Substitutions in a nanobody against a Dickeya chrysanthemi proteinase inhibitor

The target is the proteinase inhibitor from Dickeya chrysanthemi.

Target sequence: SSLRLPSAAELSGQWVLSGAEQHCDIRLNTDVLDGTTWKLAGDTACLQKLLPEAPVGWRPTPDGLTLTQADGSAVAFFSRNRDRYEHKLVDGSVRTLKKKA

Starting nanobody, numbered sequentially and not by an antibody scheme: QVQLVESGGGLVQAGGSLRLSCAASGFTSSRYSMAWFRRAPGKEREFVAAISIRGGTTYYTDSVKGRFTISRDHAKNTVSLQMNSLRPEDTAVYYCARIDYVGLTIEEGLYEYWGQGTRVTVSA

Predicted structure:
Amino acid sequence: SSLRLPSAAELSGQWVLSGAEQHCDIRLNTDVLDGTTWKLAGDTACLQKLLPEAPVGWRPTPDGLTLTQADGSAVAFFSRNRDRYEHKLVDGSVRTLKKKA
Amino acid sequence: QVQLVESGGGLVQAGGSLRLSCAASGFTSSRYSMAWFRRAPGKEREFVAAISIRGGTTYYTDSVKGRFTISRDHAKNTVSLQMNSLRPEDTAVYYCARIDYVGLTIEEGLYEYWGQGTRVTVSA
């Protein structure tokens, strides 16, 4: 089968961002932030421990999703790997997103 | 019309130094990272160094650590690569690249914008 761009409704909801023994709850909302990005809610202090900057938005990508800043610039590129999404940092460490059941 | 233009390449003896510059024009995004990649004859293009717009976060491939320094000149809107203690294996075409991403990545395929390259030749 071909690559598929998931819908915002499909990906929306409660998620956990994990890495380096830290866990941050986030919510992927379907409220529009700007253009083709939607709003993300989460604890800024927690998110800054795991990512270069705390994201405020997100958008679906083929077989994945991207977390963004307000201007649409990427904060993390997550690719789907089975039941989770993974973002590889420059030092080889990994951050994971997993939707809450 | 976005452009990245490298300059500063040339012929240098082993042990010498060279400074490459990458001038950026036509970009409107303020959140990005820049990197240098290189392609030696007969080899695949490889990551060399990267710098984030936050002005201090850098990352280097192991073979250039301690010898190469990537920096950003805010006044000239350029990114530079200072290459010291050059070795013949540093001989390559050097490319600057840009990604609208607040972090650093070594993954060549994620970089959206590329210069045409500047040749560096290091003689024994």

All structures and binding changes here come from computational predictions of each variant's interface, and none is measured.

Trial 1. Is binding to the target worse or better with G55->R?

Prediction: Better, in the modelled complex. Binder G55, in CDR2, has no side chain and makes no lasting contact with the target. Arginine reaches across to target loop residue P52, lying against it and donating a hydrogen bond to its backbone. This new attachment probably accounts for the gain. G55->R is carried forward, and the variant becomes the running best.

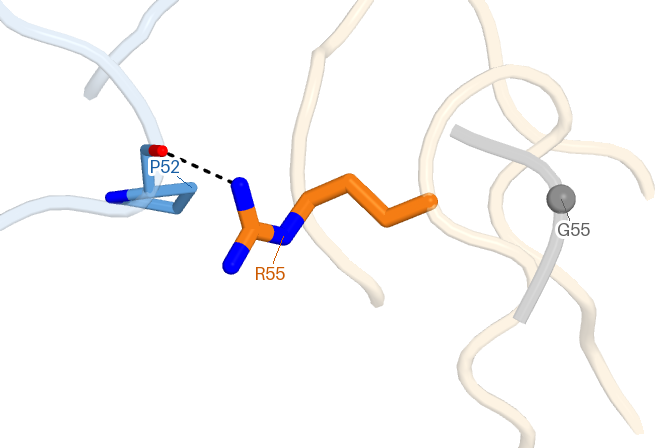
G55->R beside target P52, with the old residue in gray, the new side chain in orange and the target in blue. These views use one predicted model apiece and draw its polar contacts as dashes; the description keeps to bonds found in a majority of the models.

Trial 2. Does the R31->Y substitution tend to improve or spoil binding to the target?

Prediction: It is expected to spoil it. Binder R31, in CDR1, forms salt bridges with target E53 and D71 and rests against Q69 and S73. Tyrosine still lies against Q69, D71 and S73, and binder S29 picks up a hydrogen bond to target S73, but a neutral ring cannot form salt bridges. Losing the charge pairing seems to outweigh the new bond, and R31 stays.

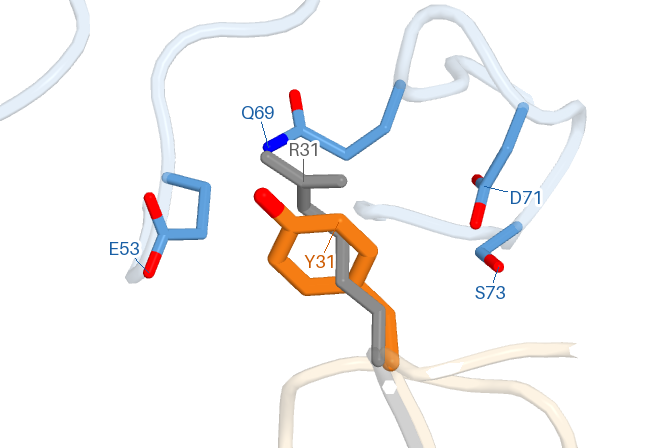
R31->Y with target E53, Q69, D71 and S73.

Trial 3. Does binding rise after L104->W?

Prediction: No, predicted binding falls sharply. Binder L104, in CDR3, makes a hydrophobic contact with V90 in a target loop. With tryptophan there, the nanobody cannot be placed on the target with any certainty, so there are no new contacts to interpret. The large, rigid indole may be too bulky for the space beside V90. The substitution is dropped.

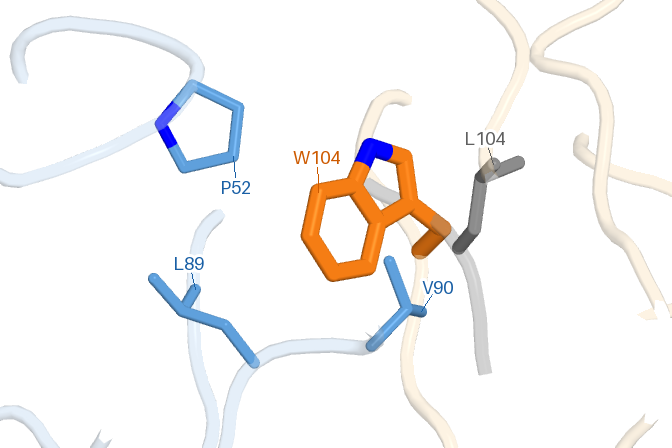
L104->W with target P52, L89 and V90.

Trial 4. Is it true, as a colleague thinks, that the V102->S variant binds the target more poorly than the running best?

Prediction: Yes, it is computed to bind more poorly. Binder V102, in CDR3, nestles against target P52, E53 and V75 while its backbone hydrogen bonds to that of target A74. Serine keeps the backbone bond and still meets P52 and E53, but no longer reaches V75. Elsewhere, binder R31 loses its packing against target S73 and binder R55 its packing against target P52, although binder Y59 gains a hydrogen bond to the backbone of target V90. A small polar side chain probably fills this largely nonpolar spot less well, and V102 is retained.

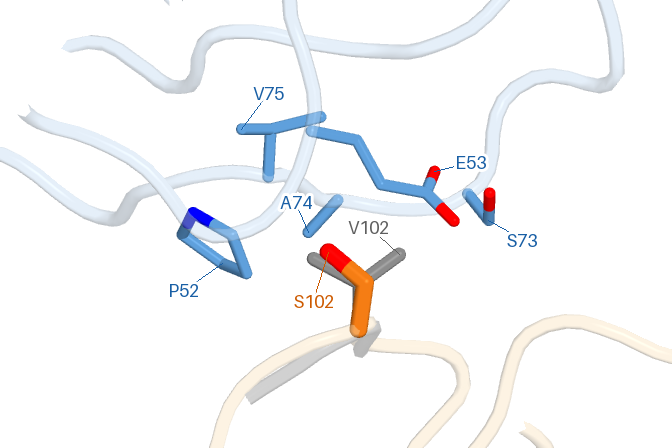
V102->S with target P52, E53, S73, A74 and V75.

Trial 5. Does L104->V make this nanobody a weaker binder of the target?

Prediction: No, it is modelled as a stronger one. Valine at binder position 104 sits against target V90 just as leucine does, so the contacts alone do not explain the gain. Taken with the tryptophan result, it suggests that a compact hydrophobic side chain fits here more easily than a large one. L104->V joins G55->R in the running best.

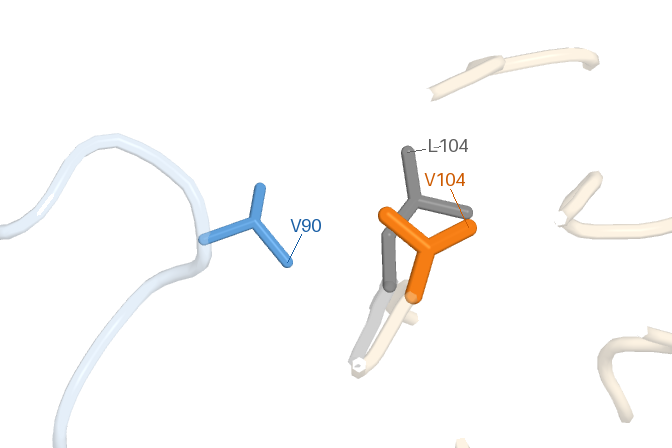
L104->V with target V90.

Trial 6. If we swap in the R55->G variant, does the binder hold onto the target any differently?

Prediction: Yes, its predicted hold loosens. Returning binder position 55 to glycine removes the hydrogen bond and the packing with target P52. Binder V102 also loses touch with P52, and binder R31 with target Q69. The arginine thus still helps with V104 present, perhaps partly by steadying neighbouring contacts. R55 stays.

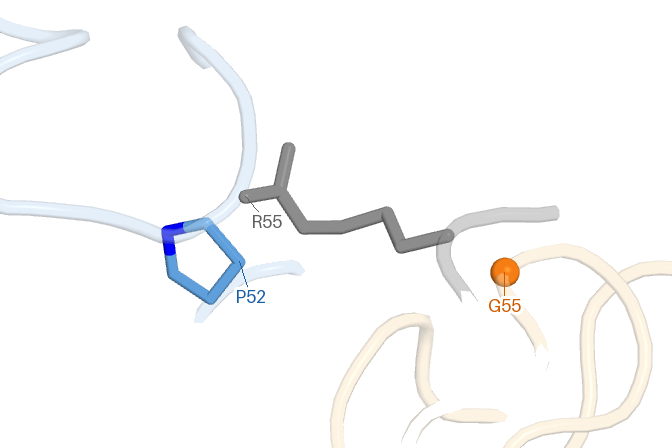
R55->G with target P52.

Trial 7. With S30->N, is binding to the target worse or better?

Prediction: Worse, as computed. Binder S30, in CDR1, only grazes target D71, and asparagine finds no consistent partner on the target. Binder R54 gains a salt bridge with target E53, which would ordinarily seem helpful, so the contacts offer no clear reason for the decline. The running best keeps S30.

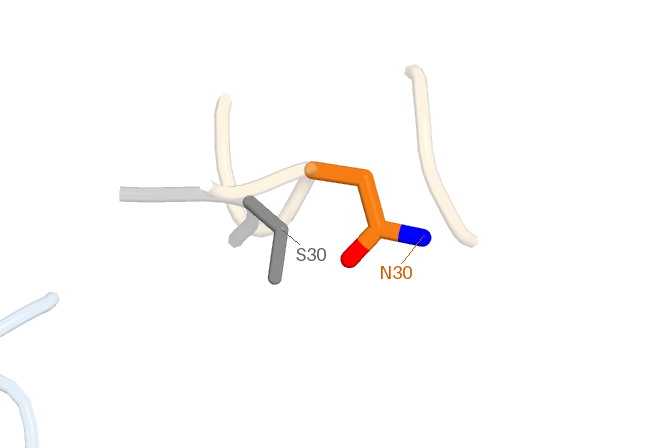
S30->N, with no target residue near enough to be drawn.

Trial 8. Could you say whether the S29->R substitution tends to improve or spoil binding?

Prediction: It is expected to improve it. Binder S29, in CDR1, only brushes target D71 and S73. The longer arginine hydrogen bonds to the backbone of D71 and lies against target G72, while binder R31 gains a backbone hydrogen bond to target S73. Reach and hydrogen bonding probably explain the benefit. A positive charge may also suit the surroundings of the acidic D71, though R29 forms no salt bridge. S29->R is carried forward with G55->R + L104->V.

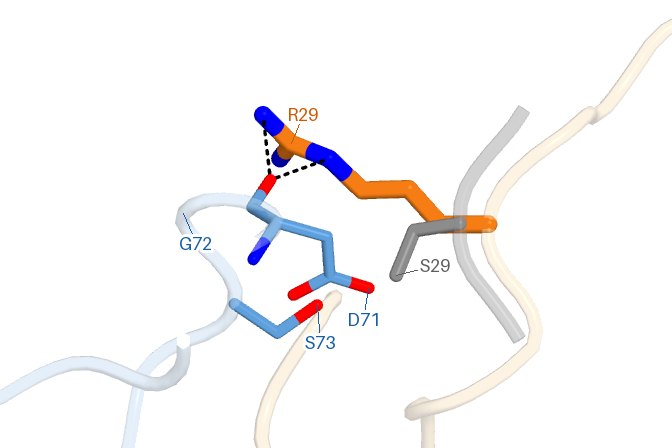
S29->R with target D71, G72 and S73.

Trial 9. Can you determine whether binding rises after R29->D?

Prediction: Computed binding falls, and by a wide margin. The substitution removes the binder arginine that engages target D71 and G72, and the variant has no dependable modelled position on the target. Aspartate is short, and its charged side chain cannot donate the hydrogen bond that arginine does. It may also be repelled by D71, which would fit the order at this position: arginine ahead of serine, and aspartate far behind arginine. R29 stays.

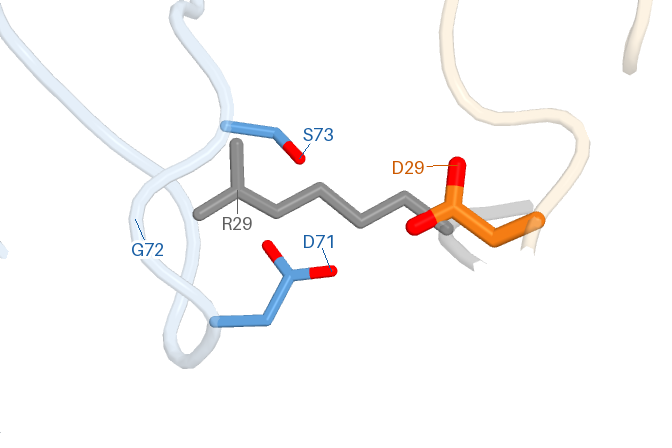
R29->D with target D71, G72 and S73.

Trial 10. A colleague thinks that the D100->L variant binds more poorly than the running best. Do you agree?

Prediction: Yes, its modelled binding is poorer. Binder D100, in CDR3, forms a backbone-to-backbone hydrogen bond with target strand residue A74, and leucine preserves it. The only contact lost is elsewhere, where binder R29 stops resting against target G72. Aspartate might help to shape the binding loops, but the contacts at position 100 do not explain the result. D100 is retained.

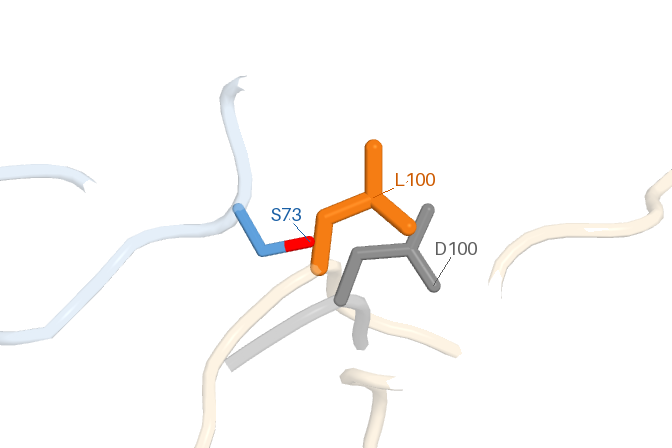
D100->L with target S73.

Trial 11. Does Y101->F make the nanobody a weaker binder of the target?

Prediction: No, predicted binding is about the same. Binder Y101, in CDR3, lays its ring against target A74, V75, F77 and H87 and hydrogen bonds to H87. Phenylalanine lacks the hydroxyl and loses that bond, yet keeps all the packing. The aromatic ring therefore appears to matter more than the hydroxyl on this mostly hydrophobic strand surface. With no clear gain, the running best keeps Y101.

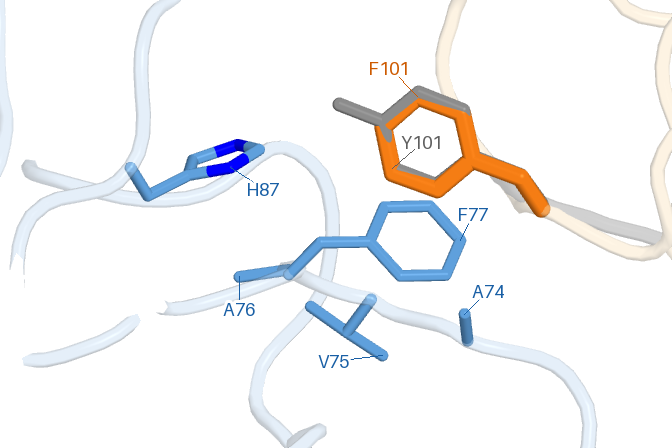
Y101->F with target A74, V75, A76, F77 and H87.

Trial 12. If we swap in R31->L, does the binder's hold on the target change?

Prediction: Yes, it is expected to hold on far less well. Leucine at binder position 31 keeps the contact with target Q69 and the backbone hydrogen bond to S73, but gives up the salt bridges with E53 and D71 and the packing against S73. Binder R54 and R55 each form a salt bridge with target E53 without rescuing the design, and binder R29 ends up near the like-charged target R59. Since tyrosine also fares worse than arginine, a positive charge between E53 and D71 appears important. R31 stays.

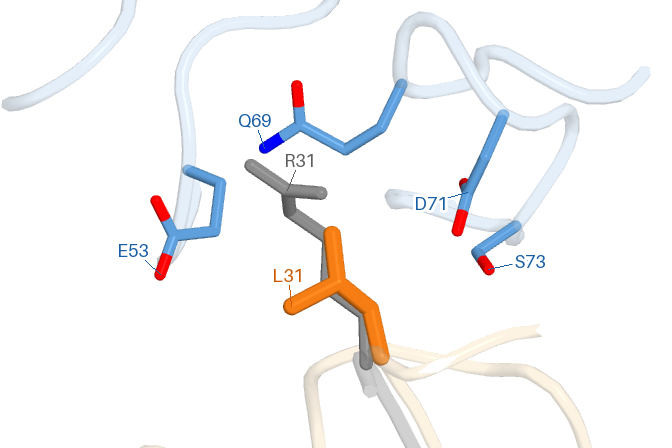
R31->L with target E53, Q69, D71 and S73.

Trial 13. Is binding to the target worse or better with G103->I?

Prediction: Much worse, as modelled. Binder G103, in CDR3, makes only glancing contact with target P52. With isoleucine, no reliable arrangement of the complex emerges, so the cause is uncertain. A branched side chain may crowd the target, or the loop may need backbone angles that only glycine adopts easily. G103 is retained.

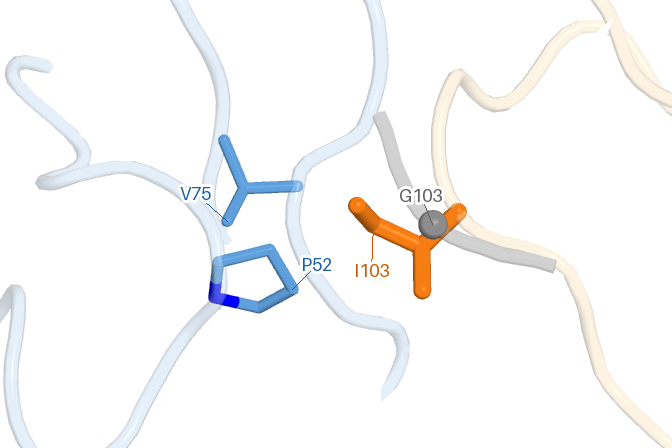
G103->I with target P52 and V75.

Trial 14. Would the T105->S substitution tend to improve or spoil binding?

Prediction: It seems to do neither, with computed binding roughly level. Binder T105, in CDR3, just skims target V90, and serine, smaller by a methyl group, has no persistent target contact. That light touch apparently contributes little, and T105 stays.

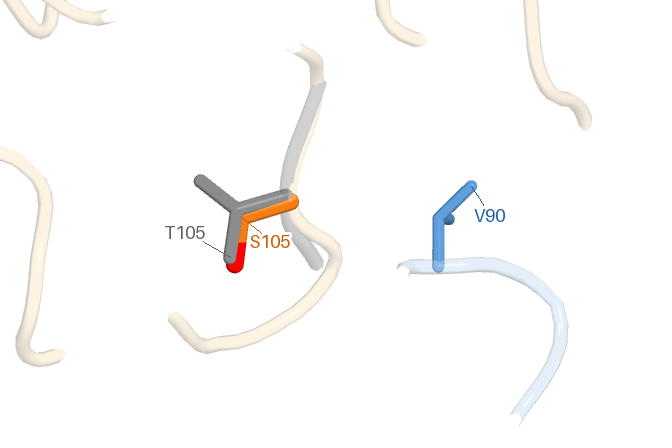
T105->S with target V90.

The best design overall carries S29->R + G55->R + L104->V. It is predicted to bind far better than the starting nanobody, though confidence in its modelled interface is only moderate.

Final sequence: QVQLVESGGGLVQAGGSLRLSCAASGFTRSRYSMAWFRRAPGKEREFVAAISIRRGTTYYTDSVKGRFTISRDHAKNTVSLQMNSLRPEDTAVYYCARIDYVGVTIEEGLYEYWGQGTRVTVSA

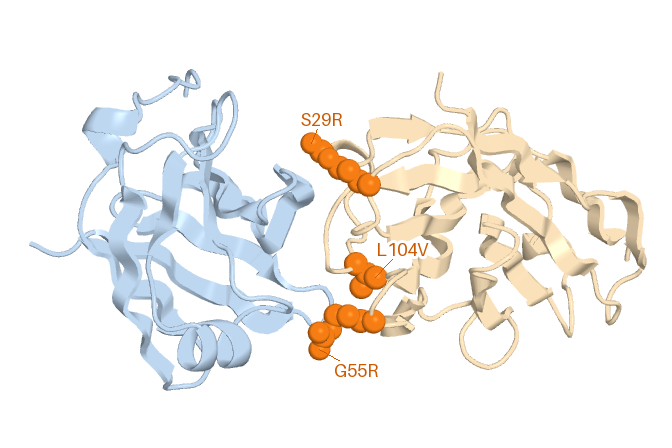
The whole final complex, with the target in pale blue, the binder in pale orange and the side chains from S29->R + G55->R + L104->V as orange spheres.

The predictions favor a binder that covers the target's exposed strands with a largely hydrophobic CDR3. Binder position 101 suits an aromatic ring, tyrosine or phenylalanine, against target A74, V75, F77 and H87. Valine suits binder position 102, beside target P52 and V75, and position 104, beside target V90. The backbones of binder D100 and V102 pair with target A74. Binder I99 and L110 against target F77, and binder Y59 against target V90, complete this surface, though no trial varies them.

Along the target's loops, the predictions favor arginines: binder R31 to pair with target E53 and D71, binder R29 to reach the backbone of D71, and binder R55 to reach that of P52. They disfavor an uncharged replacement at binder position 31, an acidic one at 29, a small polar one at 102, and bulk at 103 or 104. For less evident reasons, they also prefer serine to asparagine at 30 and aspartate to leucine at 100, while position 105 accepts either threonine or serine.